# Designing a minibinder for bacterial L-rhamnose mutarotase

The target is a bacterial L-rhamnose mutarotase: MIQKAFKMKLFEGKEEEYKKRHNEIWPDLVKELKSHGTSKYLIFYDKDTNILFSYIEMENEELWDEIAETDACKKWWAFMKDIMETNPDNSPISVELSNVFNLK

The starting minibinder is: SPESPIEQRLAAMARRLKREIQALFEELREDEAEARRQGGGSPELQRRIAQLRRMISQLQVLRRPYRRESLARYRARKAAEQ

Computed backbone of the complex, before any changes:
Amino acid sequence: MIQKAFKMKLFEGKEEEYKKRHNEIWPDLVKELKSHGTSKYLIFYDKDTNILFSYIEMENEELWDEIAETDACKKWWAFMKDIMETNPDNSPISVELSNVFNLK
Amino acid sequence: SPESPIEQRLAAMARRLKREIQALFEELREDEAEARRQGGGSPELQRRIAQLRRMISQLQVLRRPYRRESLARYRARKAAEQ
Repeated sequence: MIQKAFKMKLFEGKEEEYKKRHNEIWPDLVKELKSHGTSKYLIFYDKDTNILFSYIEMENEELWDEIAETDACKKWWAFMKDIMETNPDNSPISVELSNVFNLK
Repeated sequence: SPESPIEQRLAAMARRLKREIQALFEELREDEAEARRQGGGSPELQRRIAQLRRMISQLQVLRRPYRRESLARYRARKAAEQ
């Protein structure tokens, strides 16, 4: 199992809209996430900085990366881009975070 | 089952190309922001933006078969464990 964390940036004042869209997450996107080996996906928000922190557990990194090629993911990215910082391909601007400690 | 040496090399190449694409996206974002501040930017800046977009597209095309072949080997290995 692989653990990854990222930070992303939400536009000012968009926390409630972000929550609403994820509470109404599209079934087709959920199917792609689960079929590509996602076992956990958490997103945390810091109001002071508008930074979103995601934590993801996945079975294989290349399987996870394949999600980006799906129609469901591309449409979701296009839908979300009006409330967060994105790359030219609509993917969220993401910075991968280093894992510095695992308590076992 | 342990990942084969070929599967490891394919995954490493796919991950390296992913990092290169991410670095180019950062450069592209910086140049596009500069162009917006300049009201479209100079012809030289516009040419650099176009070149970055082409490089990103080319690397995405190059990366895809490495990712997909690594994944195919992963899936075959997992199926054999059942």

Every structure and binding outcome here is a computed prediction, with no experimental measurement behind it.

Step 1. A11F with Y74D has a predicted consequence for complex formation: a large loss. In the parent sequence, here the starting design, Ala11 only grazes target Glu62, while Tyr74 hydrogen-bonds to target Glu59 and rests against it and Asn60. Aspartate would trade that ring for a negative charge near a glutamate. The variant cannot be placed reliably, so any explanation is an inference from the parent's contacts.

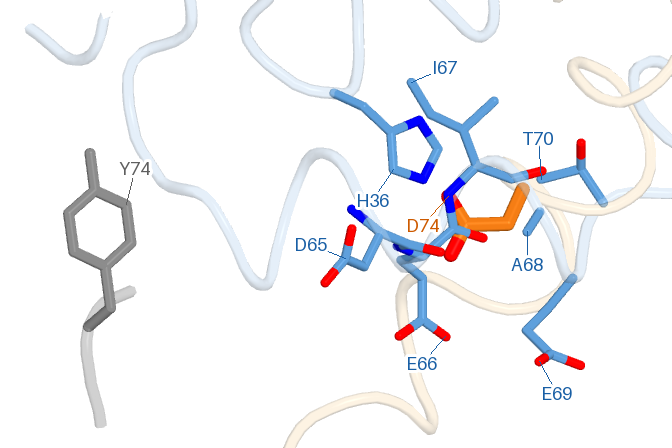
Y74D overlaid on the parent's pose, with the old side chain gray, the new one orange and target residues, including Asp65, Glu66 and Glu69, blue. Throughout, dashed lines are the polar contacts of just the one model drawn; some don't hold up in repeat predictions, and the text doesn't count them.

Step 2. Given L28V, R63I, R67Q and R68H, the model expects greatly diminished binding. The three binder arginines form salt bridges along an acidic target helix, at Asp65, Glu66 and Glu69, and their replacements are largely uncharged. Valine also shortens the side chain touching target Pro88. Any of these could contribute, and the parent stays.

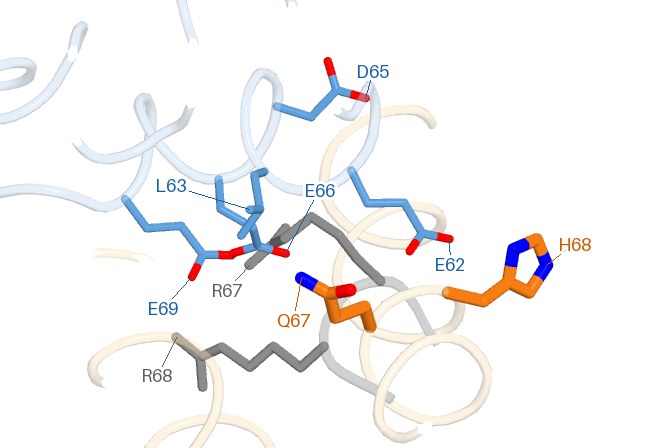
R67Q and R68H with target Glu62, Asp65, Glu66 and Glu69.

Step 3. The predicted outcome of F25W, L28V, R63Q and R75K is a large loss of binding. Binder Phe25 lies against the target's Asn87, Pro88 and Asp89 loop, with Leu28 also on the proline. Enlarging one and shrinking the other may spoil that fit. Gln63 cannot keep the salt bridge to target Asp65, while Arg75 hardly reached the target.

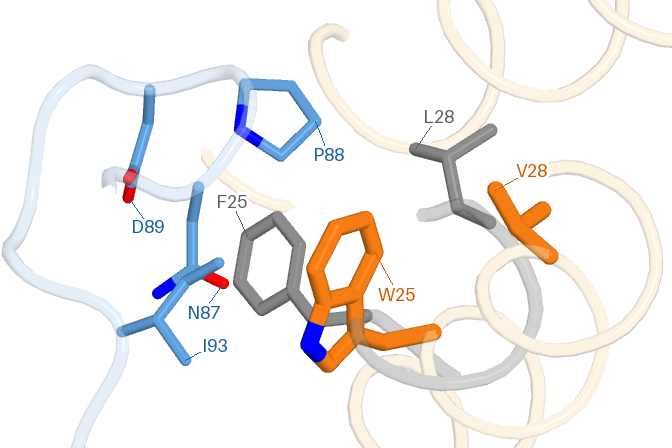
F25W and L28V beside target Asn87, Pro88, Asp89 and Ile93.

Step 4. F25E, R63I, L71V and K78L bring a steep drop in modelled complex formation. Glu25 would put an acid near target Asp89, Ile63 gives up a salt bridge, and Val71 has less reach than the leucine nestled against target Leu63 and Glu66. Binder Lys78 had no stable contact to lose.

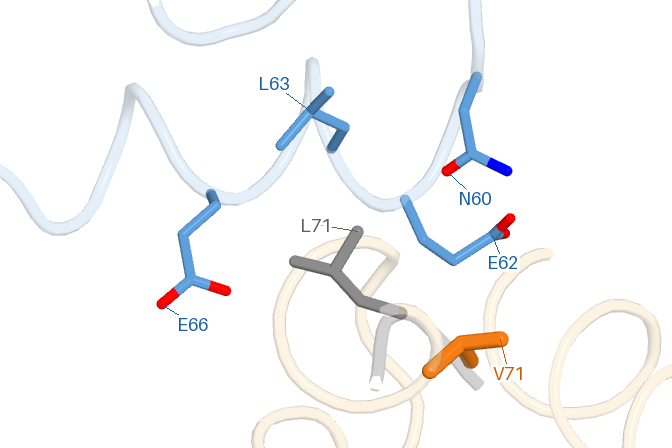
L71V overlaid on the parent's pose, near target Glu62, Leu63 and Glu66.

Step 5. Given F25R, R67Y and Y74F, expected binding is much weaker. Binder Arg67 stretches across target Glu62, Asp65 and Glu66 and pairs its charge with Glu66 and Glu69, which tyrosine cannot do. Phe74 lacks the hydroxyl for a hydrogen bond to target Glu59, and Arg25 removes the ring from the target loop.

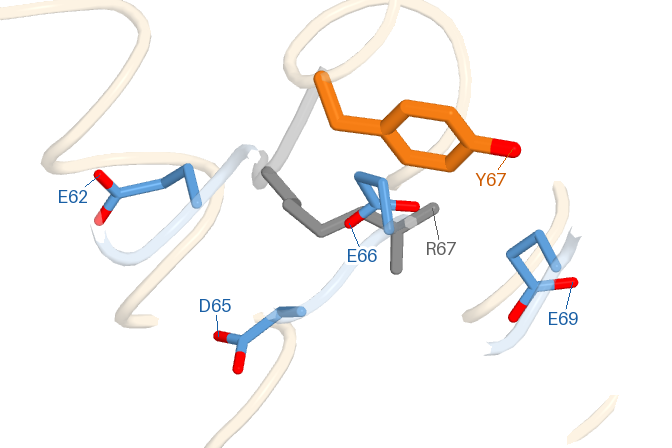
R67Y among target Glu62, Asp65, Glu66 and Glu69.

Step 6. The outcome of L28A, R29D, R67Q and S70D is a predicted loss of binding, milder than the earlier ones. Binder Arg29 hydrogen-bonds to target Asn87 and leans on Ile93, contacts a short aspartate would probably miss. Ala28 offers less surface, Gln67 has no charge, and Asp70 puts an acid near target Glu62. The contacts do not explain why the loss is smaller.

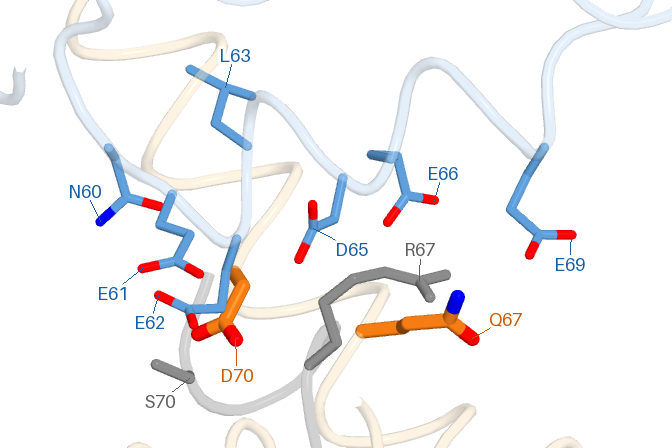
R67Q and S70D overlaid on the parent's pose, near target Glu62, Asp65, Glu66 and Glu69.

Step 7. K18L with R29K sharply reduces predicted complex formation. Binder Lys18 forms a salt bridge with target Asp65, which leucine cannot replace. Lys29 stays positive but lacks arginine's flat, hydrogen-bonding guanidinium group, which may matter beside target Asn87. The two effects cannot be separated.

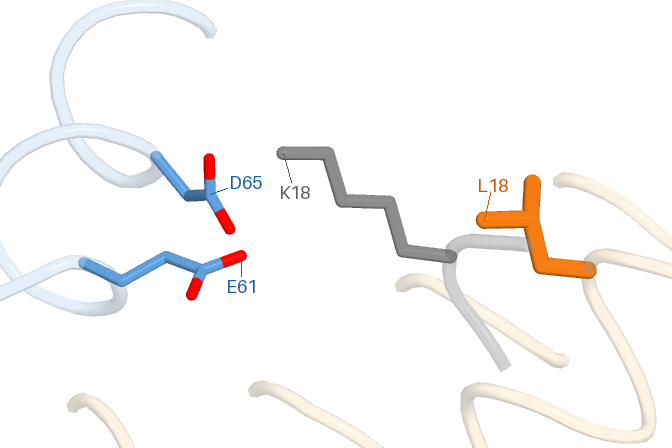
K18L overlaid on the parent's pose, beside target Glu61 and Asp65.

Step 8. Given K18H and F25L, the model expects far poorer binding. Histidine is shorter than lysine and mostly neutral, making it an unlikely partner for target Asp65. Leu25 remains hydrophobic but loses the aromatic face that can sit well against a proline such as target Pro88.

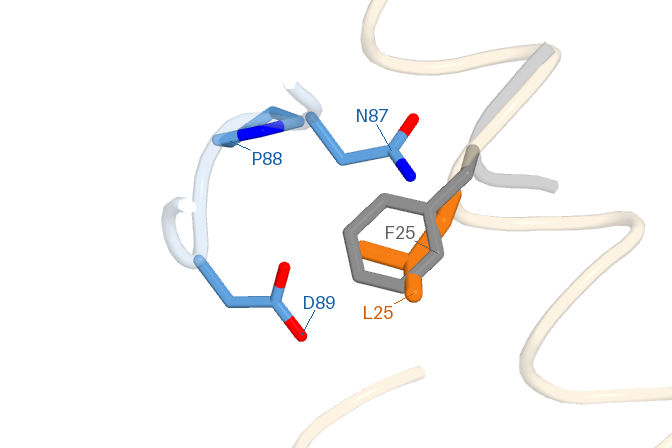
F25L against target Asn87, Pro88 and Asp89.

Step 9. The computed outcome of A11I, Q60H and R63S is a large loss of binding. Binder Ala11 and Gln60 only brush target Glu62 and Asp89, respectively, so branched or ring-shaped replacements might crowd those edges. Ser63 also gives up the salt bridge to target Asp65, though the loss cannot be pinned on it.

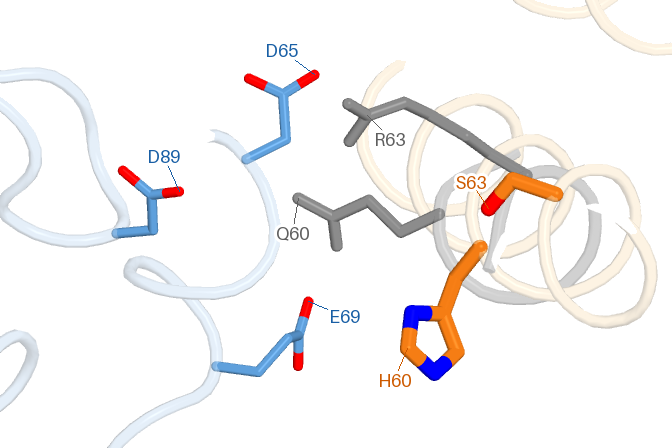
Q60H and R63S overlaid on the parent's pose, with target Asp65, Glu69 and Asp89.

Step 10. For F25Y, L28K, Q60D and L71Q, the modelled consequence is much weaker complex formation. Tyr25 and Lys28 bring polar groups to the nonpolar contact with target Pro88, and Gln71 does the same at target Leu63. Asp60 may also repel target Asp89.

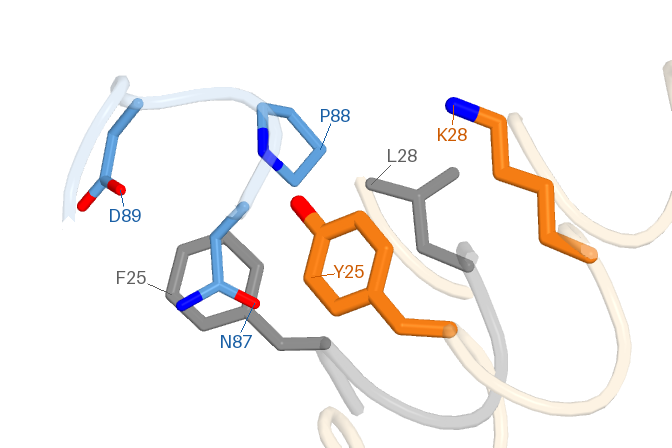
F25Y and L28K overlaid on the parent's pose, by target Asn87, Pro88 and Asp89.

Step 11. Given L28Y and L71V, predicted binding is greatly diminished. Both new residues can make hydrophobic contacts, so shape is a plausible cause. Tyrosine may be too bulky at target Pro88, while valine may fall short of target Leu63 and is less comfortable in a helix than leucine.

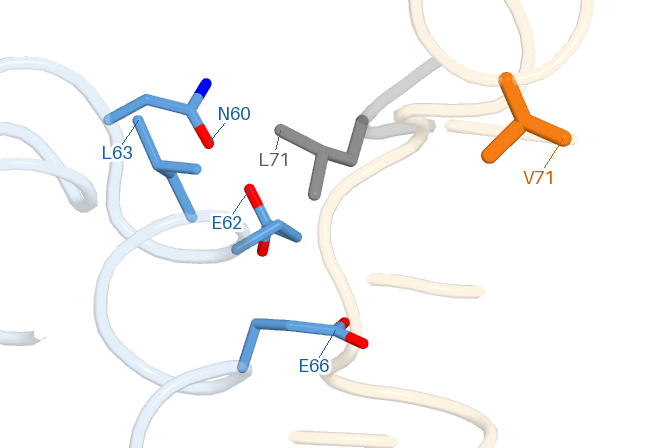
L71V overlaid on the parent's pose, facing target Glu62, Leu63 and Glu66.

Step 12. The expected outcome of K18H, F25K, S70Y and R75Q is a heavy loss of binding. The salt bridge to target Asp65 from position 18 and the ring on target Pro88 are again at stake. Tyr70 adds bulk near target Glu62, and Gln75 removes a peripheral charge. The parent sequence is still the starting design.

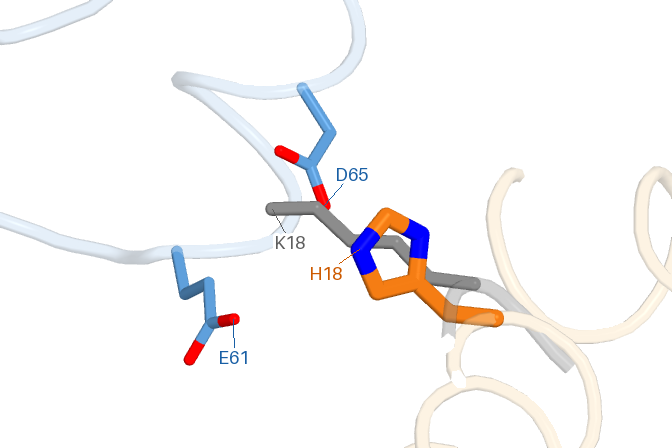
K18H overlaid on the parent's pose, beside target Glu61 and Asp65.

Step 13. E3A, E20Q and M55R have a predicted consequence for complex formation: a large gain. None of these positions holds a stable target contact before or after, although binder Arg68 now lies against target Glu66 and Lys18 also pairs with target Glu61. Removing two acids and adding an arginine makes the binder more positive, which may suit this acidic site, but the contacts alone hardly explain so large a gain. All three substitutions enter the parent sequence.

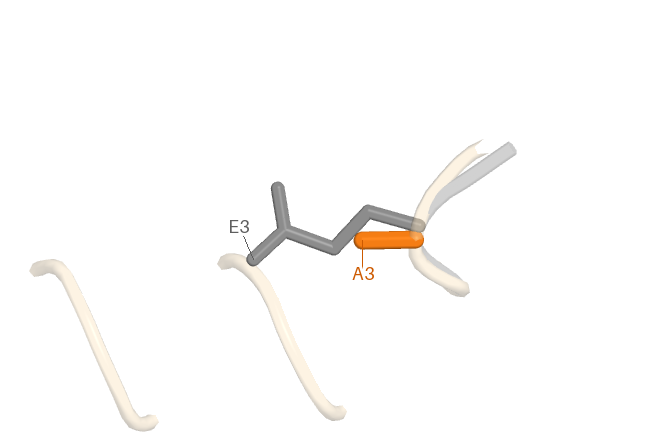
E3A, with no target residue close enough to be drawn.

Step 14. Given R15E, F25L and L71F, the model expects binding far below that of the new parent. Binder Arg15 forms salt bridges with target Glu61 and Glu62, so reversing its charge probably turns attraction into repulsion. Leu25 drops the ring at target Pro88, and Phe71 may crowd target Leu63. None is kept.

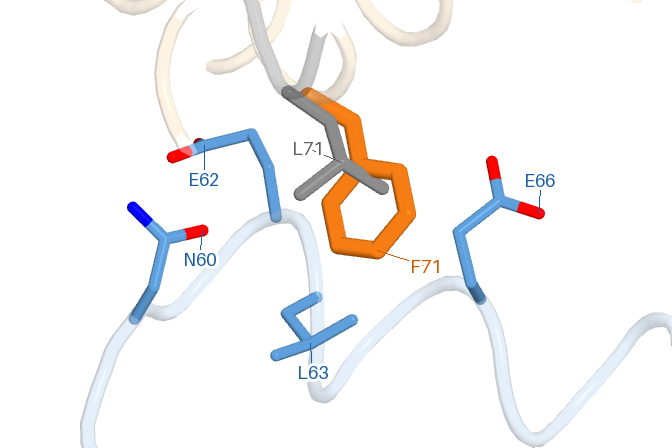
L71F overlaid on the parent's pose, near target Glu62, Leu63 and Glu66.

Step 15. The outcome of K18F, F25E and R29E is a large predicted loss of binding. Phe18 cannot take over the lysine's salt bridges to target Glu61 and Asp65. Glu25 and Glu29 replace both the ring and the arginine on the target loop with acids, an unlikely match for a loop carrying Asp89. The parent stays.

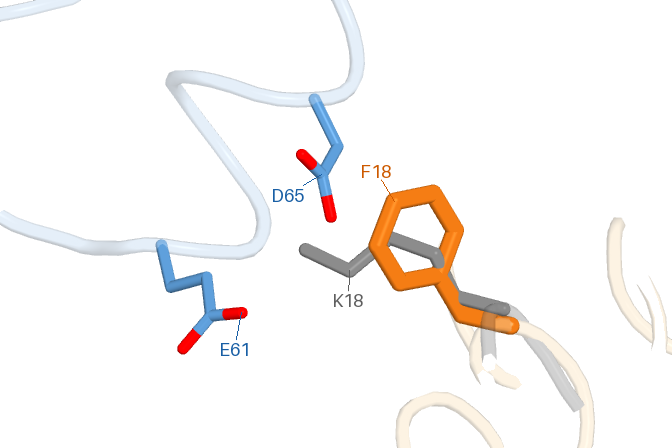
K18F overlaid on the parent's pose, beside target Glu61 and Asp65.

Step 16. L10Y with P65G yields a gain in modelled complex formation. Neither position contacts the target steadily, before or after. Removing a proline may relax the binder's second helix, though the substitutions are not tested separately. Binder Ala11 settles against target Glu62, Arg64 against Glu69, and Arg67 adds a salt bridge to Asp65. Meanwhile, binder Lys18 lets go of target Glu61, and Arg68 of Glu66. Both substitutions are carried forward.

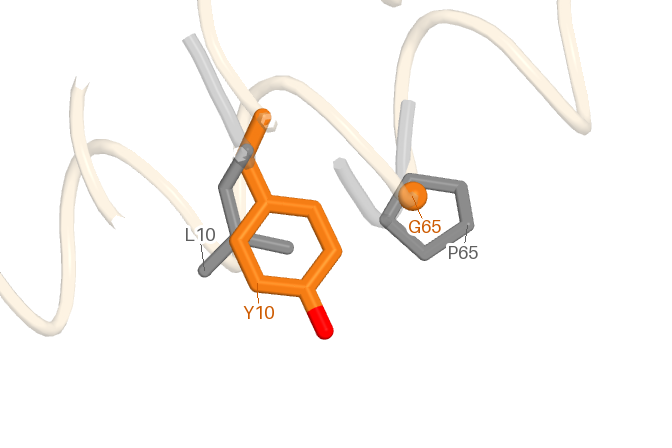
L10Y and P65G, with no target residue close enough to be drawn.

Step 17. Given E27R, E32L, L62I and R63M, the model expects improved binding. Binder positions 27 and 62 remain without stable contacts, and Leu32 skims target Pro88 as the glutamate did. Met63 loses the salt bridge to target Asp65, so that pairing is dispensable here. Binder Arg67 also loses its bridge to Asp65, while Lys18 regains target Glu61 and Arg68 regains Glu66. A further rise in net positive charge may help. All four substitutions are kept.

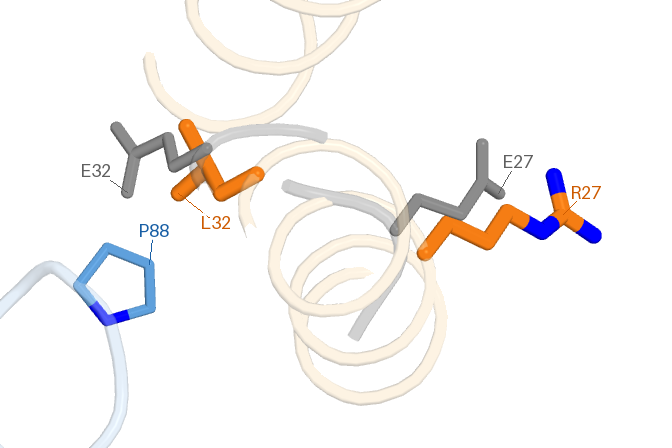
E32L and E27R, with target Pro88.

The best design combines steps 13, 16 and 17. It has a confidently modelled interface and is predicted to bind far better than the start: SPASPIEQRYAAMARRLKRQIQALFERLREDLAEARRQGGGSPELQRRIAQLRRRISQLQVIMRGYRRESLARYRARKAAEQ

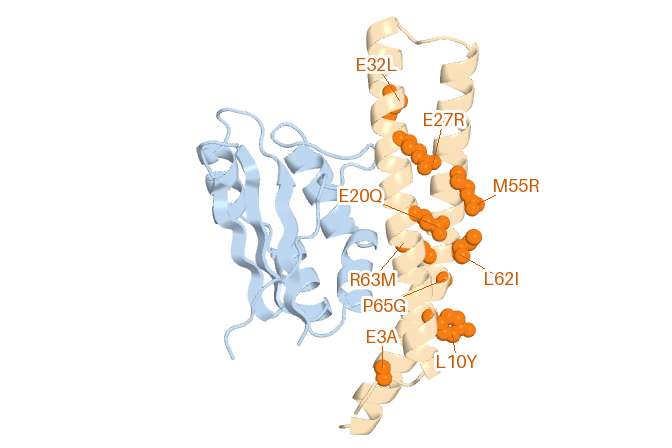
The whole final complex, with the target pale blue, the binder pale orange and side chains that differ from the start as orange spheres.

For this target, the predictions favor long, positive side chains facing its acidic helix. Binder Arg15 and Lys18 cover target Glu61, Glu62 and Asp65, while Arg64, Arg67 and Arg68 cover Glu66 and Glu69. Position 63 can do without its charge.

They also favor an aromatic Phe25 and an aliphatic Leu28 against target Pro88, with Arg29 hydrogen-bonding to target Asn87. On the binder's second helix, Leu71 supplies a nonpolar contact with target Leu63, and Tyr74 a ring and hydrogen bond at target Glu59. A small Ala11 fits beside target Glu62.

The changes to avoid appear to be adding acids at the interface, neutralizing its main salt bridges and resizing its hydrophobic side chains. Substitutions always came in groups, so each position's preference remains an inference. The predicted gains come from preserving these core residues and changing those around them, twice with a rise in net positive charge and once with the removal of a helical proline.